# Mutating a minibinder against the 13 kDa ribonucleoprotein-associated protein

Target sequence: MSAPNPKAFPLADSGLTQQILDVVQQSQNLRQLKKGANEATKTLNRGISEFIIMAADAEPIEILLHLPLLCEDKNVPYVFVPSKTALGRACGVSRPVIAASVTSNDASSIKNQIYGIKDKIETLLI

Starting binder sequence: MSPEERYRRMYELFKRLRRAVREGDEEEYERALEELYELIKQMSPEEVERVYSMMIEEVRRENQ

Predicted complex (target, then binder):
């Protein structure tokens, strides 16, 4: 057996993963999405991130480990989905995406859907 | 470098990243992140997991 998994925690199950990816896609269409670890970090600092999504198959996953720490510091929910390729497609790009941020908009037509996802993620973080 | 020194260095780099984000210092953020990546290359996955777990617990305690 190779090296132990550095903490891709929490990992969404298949049902939650599909709900997250649907919200990511809708967020991209509404321009409520930032793609990439650096852009996601900026949303955390500016206080405009609703939640952070990461890909558990990033190689090496250790390149993402500062994001959970920043999320805990900023009290922002975060979650891993299994596939960077699937996250990339939900983000509207043809390349893998290993991190993304769904951003705040009080007037958003998907605000309640976003809050439902945040509640589910927060349950996993306990 | 000893395991204890790697732990302190990794912890210091995380502090630098947090500070750089708060100050909007993109150059320092990228520099600290690059240094973190180089340190991680010198560590086994088990060492990284142990250090990360200790650090995430510490951050959670700070935020109680």
């Amino acid at each position: 057996m190779s090296a132990p998994n550095p903490k891709a925690f929490p990992l969404a199950d298949s049902g939650l993963t599909q709900q997250i990816l649907d919200v990511v896609q809708q967020s991209q269409n509404l321009r409520q999405l930032k793609k990439g670890a650096n852009e996601a970090t900026k949303t955390l600092n500016r206080g405009i991130s609703e939640f952070i999504i990461m890909a558990a198959d990033a190689e090496p996953i250790e390149i993402l480990l500062h994001l959970p720490l920043l999320c805990e510091d900023k009290n922002v929910p975060y979650v891993f989905v299994p596939s960077k390729t699937a996250l990339g497609r939900a983000c509207g790009v043809s390349r893998p995406v290993i991190a993304a941020s769904v951003t705040s908009n009080d007037a958003s037509s998907i605000k309640n859907q976003i809050y439902g996802i945040k509640d589910k993620i927060e349950t996993l973080l306990i | 470098m000893s395991p204890e020194e790697r732990y302190r260095r990794m912890y210091e780099l995380f502090k630098r990243l947090r500070r750089a984000v708060r100050e909007g210092d993109e150059e320092e953020y990228e520099r600290a992140l690059e240094e973190l990546y180089e340190l991680i290359k010198q560590m086994s996955p088990e060492e990284v997991e142990r250090v990360y777990s200790m650090m995430i617990e510490e951050v959670r305690r700070e935020n109680q």

All structures and outcomes here are computed, not measured, and real binding may differ.

## Trial 1: R22M+I56P

What do methionine in binder helix 1 and proline in helix 3 do?

Prediction: Computed binding goes down sharply. In the starting design, our incumbent, R22 forms a salt bridge with target D73, and I56 packs against target L69 and E72. The variant cannot be placed reliably. Lost charge or a proline-disrupted helix could be responsible.

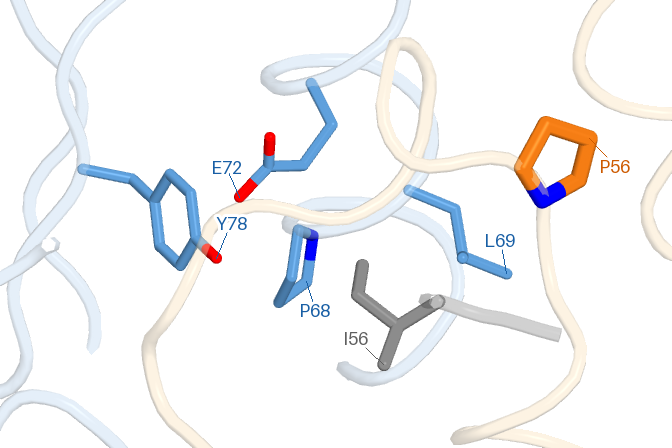
I56P overlaid on the incumbent's pose near target P68, L69, E72 and Y78, with the old side chain gray, the new orange and target residues blue. Each close-up shows one of several predicted models, with close polar atoms joined by dashes; some don't hold up in repeat predictions, and the text doesn't count them.

## Trial 2: Y37L+Y52N

What if two binder tyrosines give way to smaller residues?

Prediction: Computed binding goes down. Y37, in helix 2, lies against target I63 and hydrogen-bonds to its backbone, while Y52, in helix 3, covers target L65. No dependable pose emerges. Leucine lacks the hydroxyl and asparagine the broad ring, so either may contribute.

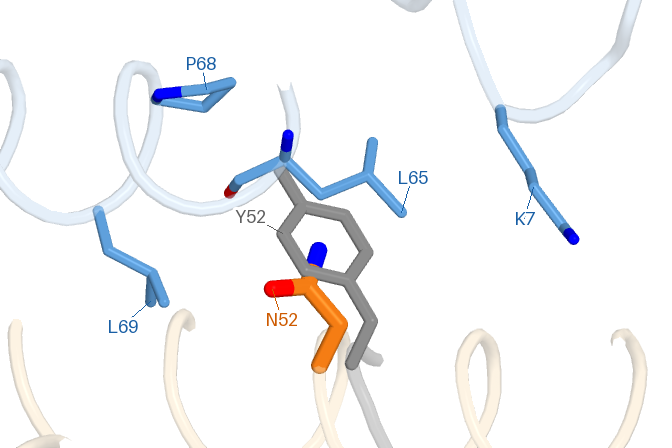
Y52N beside target K7, L65, P68 and L69.

## Trial 3: M55I

How does isoleucine fare in place of methionine in binder helix 3?

Prediction: Computed binding goes down, and the pose becomes uncertain. M55 only grazes target L69, so its contacts explain little. A stiffer, branched side chain may fit the binder's own helices less well.

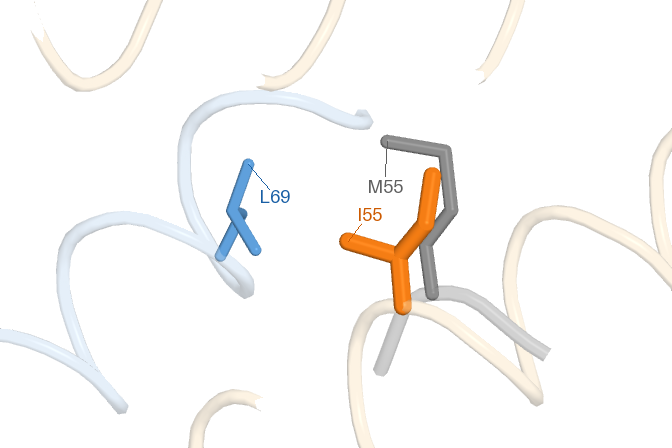
M55I beside target L69.

## Trial 4: M55I+R60P

What happens when that isoleucine comes with a proline later in the helix?

Prediction: There is a large drop in computed binding, with no reliable pose. Binder R60 rests on target E72, forms a salt bridge with it and hydrogen-bonds to target Y78. Proline can make neither polar interaction and strains helices, which probably adds to the cost of M55I.

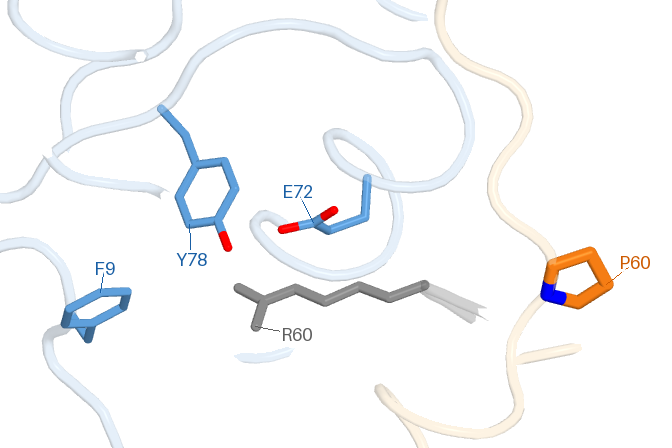
R60P overlaid on the incumbent's pose near target F9, E72 and Y78.

## Trial 5: R60H

Can histidine stand in for this binder arginine?

Prediction: Computed binding goes down, and the binder's placement is unclear. Shorter and mostly uncharged, histidine is probably a poor partner for target E72.

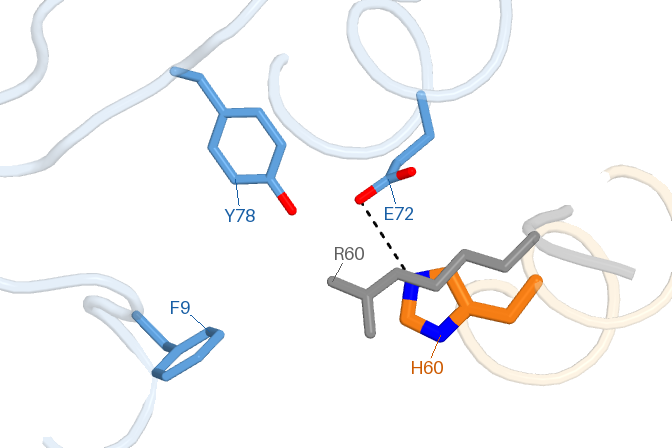
R60H beside target F9, E72 and Y78.

## Trial 6: V48L+I56A

What if one hydrophobic residue in binder helix 3 grows while another shrinks?

Prediction: Down goes computed binding, by a wide margin. V48 sits against target E62, and I56 against target L69 and E72. Leucine may crowd one spot or alanine leave a gap at the other, but there is no trustworthy pose to consult.

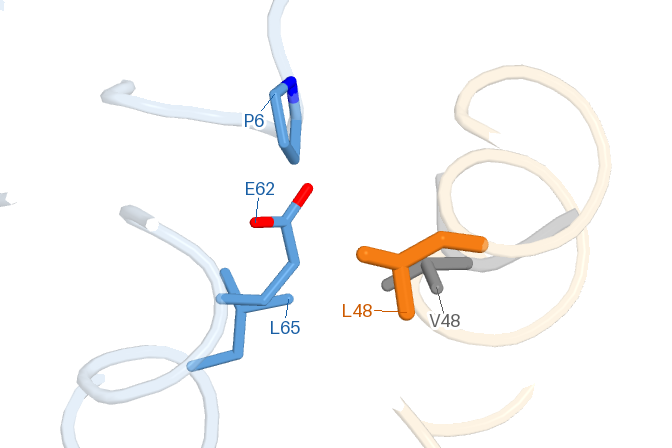
V48L overlaid on the incumbent's pose near target P6, E62 and L65.

## Trial 7: V48R

How does arginine do at binder position 48?

Prediction: Computed binding goes down, leaving the pose unresolved. Although target E62 offers an opposite charge, the space that valine fills may not suit so long a side chain.

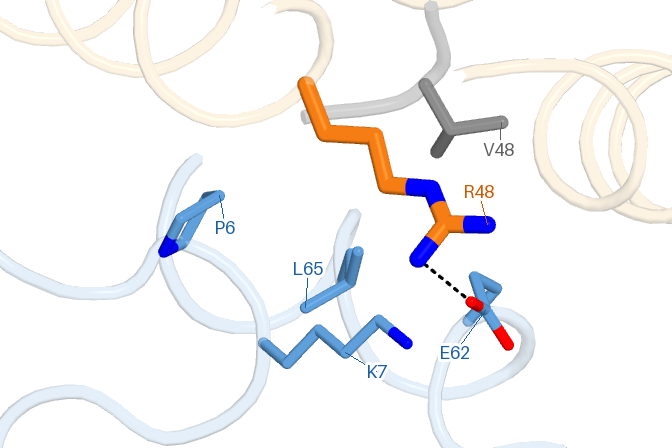
V48R beside target P6, K7, E62 and L65.

## Trial 8: R60Q

What does glutamine do at binder position 60?

Prediction: It sends computed binding down steeply, without a credible pose. Glutamine can hydrogen-bond but cannot form a salt bridge with target E72. Together with the histidine result, this suggests that arginine's charge and reach matter.

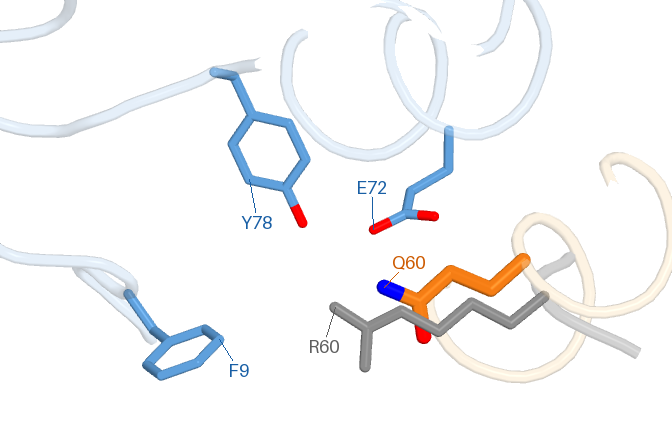
R60Q overlaid on the incumbent's pose near target F9, E72 and Y78.

## Trial 9: F14I+E30D

What follows from smaller side chains in binder helices 1 and 2?

Prediction: Computed binding holds about level, and the incumbent stays. F14 packs against target H66 and L69, whereas I14 keeps only L69. D30 gives up E30's faint touch on target N38. Binder Y37 and Y52 gain contact with H66, perhaps compensating, while binder I40 leaves target E62.

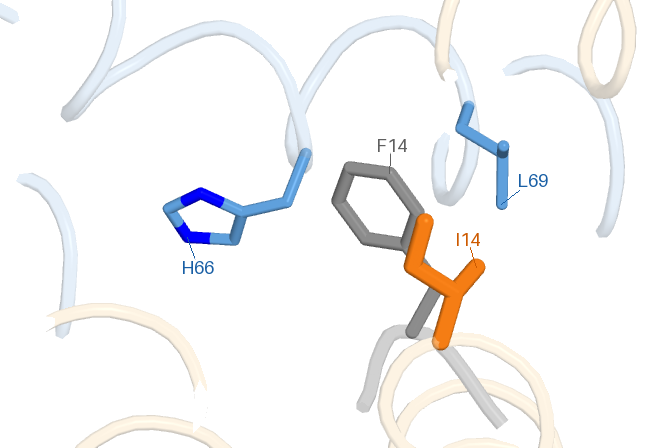
F14I beside target H66 and L69.

## Trial 10: I40K

What does a lysine in binder helix 2 bring?

Prediction: Computed binding goes down heavily, and no firm pose is found. I40 packs against target E62. That contact seems to call for a hydrophobic side chain despite the acid's charge, or lysine may disturb the binder's core.

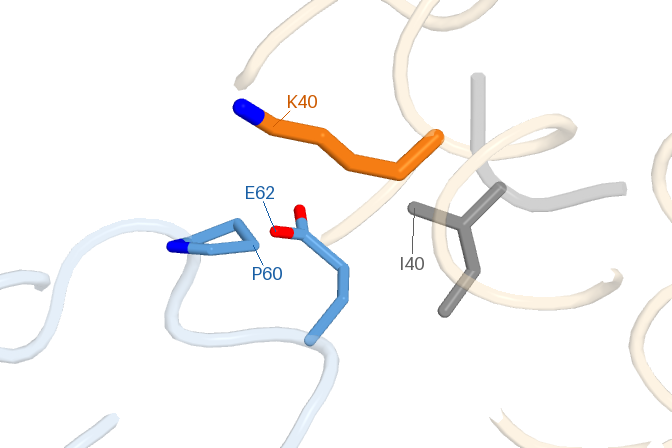
I40K beside target P60 and E62.

## Trial 11: E46D+Y52D

How do two aspartates in binder helix 3 fare?

Prediction: Computed binding goes a long way down, with the pose in doubt. E46 has no lasting target contact, while Y52 covers target L65. Putting a charge against that leucine is the likelier cause, though aspartate at either position could weaken the helix.

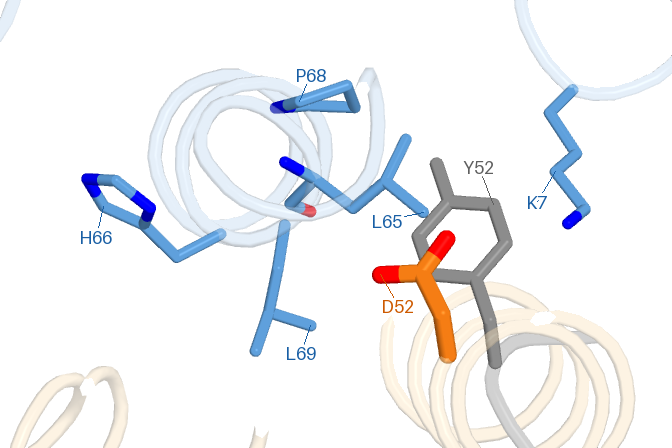
Y52D beside target K7, L65, H66, P68 and L69.

## Trial 12: P45S

What if serine replaces the proline at the start of binder helix 3?

Prediction: Computed binding goes up sharply. P45 merely brushes target E62, whereas S45 hydrogen-bonds to target K7 and E62, plausibly anchoring this end of the helix. Target D73 gains a hydrogen bond from binder N63 and loses its salt bridge with binder R22. This variant becomes the incumbent, and P45S is carried forward.

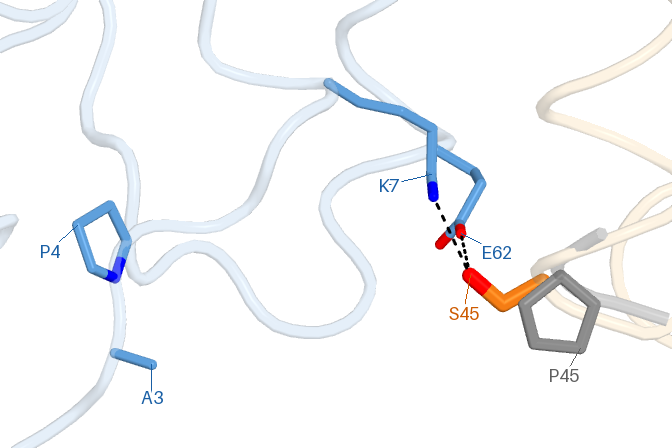
P45S beside target A3, P4, K7 and E62.

## Trial 13: V48A+N63K

What do alanine and lysine do toward opposite ends of binder helix 3?

Prediction: Computed binding goes down markedly. A48 scarcely reaches target E62. K63 keeps the hydrogen bond to target E72's backbone and loses the one to D73, adding packing and a salt bridge with E72 and a hydrogen bond to target N75. Binder L17 leaves target H66, and binder Y52 leaves target L69. Lost packing may outweigh the polar gains, but neither mutation is tested alone.

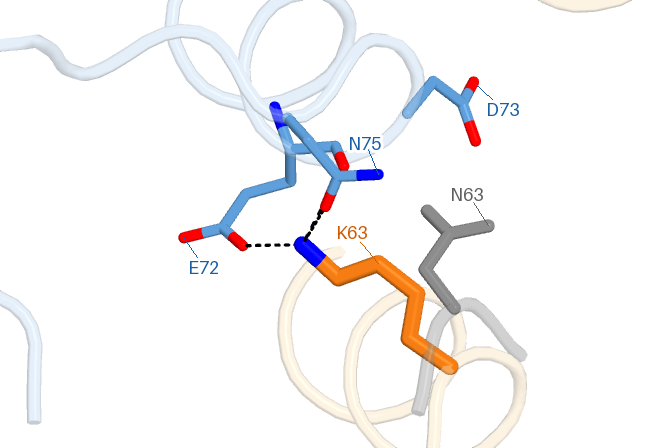
N63K beside target E72, D73 and N75.

## Trial 14: E49W+Y52K

What comes of tryptophan and lysine a turn apart in binder helix 3?

Prediction: The pair takes computed binding far down. W49 trades E49's salt bridge with target K7 for packing against P6 and K7. In the incumbent, Y52 spans target L65, P68 and L69, but K52 reaches only L65. Uncovering this hydrophobic patch is a plausible cause.

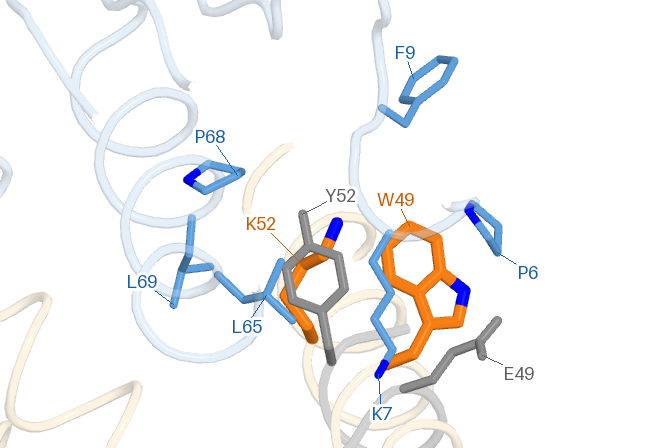
E49W+Y52K beside target P6, K7, F9, L65, P68 and L69.

## Trial 15: F14L

Can leucine take the place of phenylalanine in binder helix 1?

Prediction: Computed binding goes down. L14 keeps target L69 but loses H66. So did I14, in a pair that held level on the earlier incumbent, so that loss is an incomplete explanation. Here binder Y29 also stops packing on H66, and binder Y52 moves onto it from target P68 and L69, which may account for the difference.

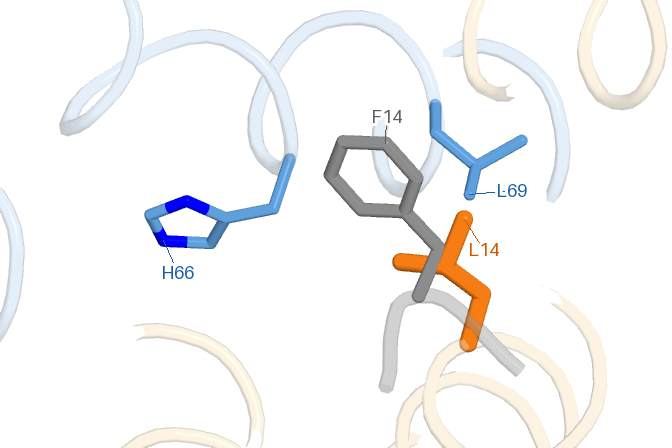
F14L beside target H66 and L69.

## Trial 16: E26L+E49W

What if glutamates in binder helices 2 and 3 become leucine and tryptophan?

Prediction: Computed binding goes up. L26 gives up a salt bridge with target K42 and only skims K42 and N45. W49 also gives up a salt bridge, but spreads across target K7, I61, E62 and L65 and hydrogen-bonds to E62. Binder S45 loses its bond to K7.

The tryptophan's broad contact looks like the source of the gain, though it is never tested alone. Unlike in trial 14, Y52 is retained beside it. Both mutations join the incumbent.

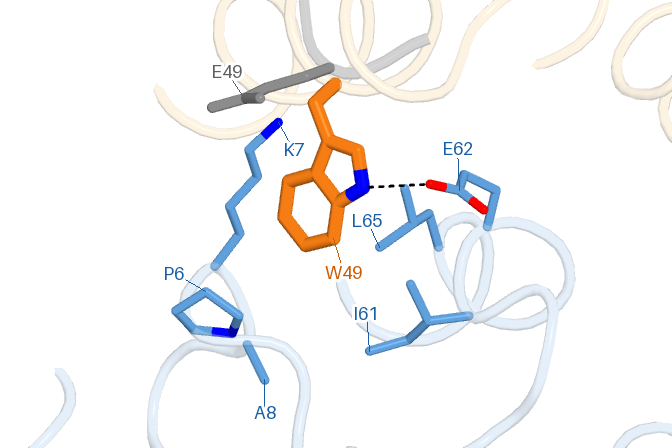
E49W beside target P6, K7, A8, I61, E62 and L65.

## Trial 17: V48W

What does tryptophan do at the neighboring binder position?

Prediction: Computed binding goes down substantially. W48 lies against target K7 and L65 instead of E62, and the binder shifts. Binder F14 leaves target H66, and binder V21 leaves target L70. The ring seems too bulky for the incumbent's arrangement.

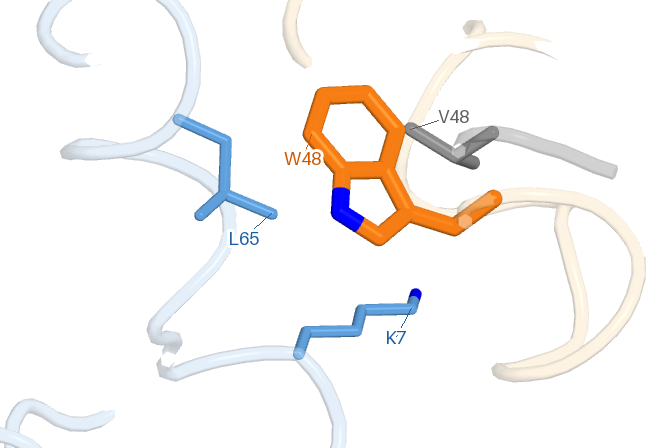
V48W beside target K7 and L65, with the old binder overlaid on the new pose.

## The resulting design

The best design overall carries E26L+P45S+E49W. Its computed binding is far above the starting design's, and its interface is predicted with confidence.

Final binder sequence: MSPEERYRRMYELFKRLRRAVREGDLEEYERALEELYELIKQMSSEEVWRVYSMMIEEVRRENQ

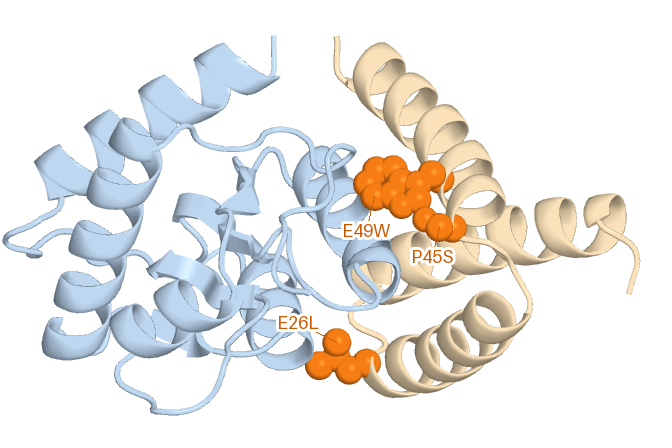
The final complex, with the target pale blue, the binder pale orange and the mutated side chains as orange spheres.

## What this target wants

The predictions favor hydrophobic and aromatic cover along the target helix running from I61 to L70. Binder F14, L17, Y29 and L33 surround target H66, binder V21 meets target L70, and binder Y52 and I56 cover target P68 and L69. Binder Y29 and Y37 also supply hydrogen bonds, to target T41 and H66 and to the backbone of I63, respectively.

Around target E62, they favor compact hydrophobic residues at binder positions 40 and 48, serine at 45, and tryptophan at 49 with tyrosine kept at 52. At the other end, binder R60 and R18 pair with target E72 and D73, although only R60 is tested.

The predictions argue against lysine at binder position 40, isoleucine at 55, leucine at 14, and replacing R60 or resizing V48. With less certainty, since these changes come in pairs, they also disfavor losing the ring at 52 or placing proline inside helix 3. An opposite charge nearby on the target is not enough reason to give up a well-fitting hydrophobic side chain.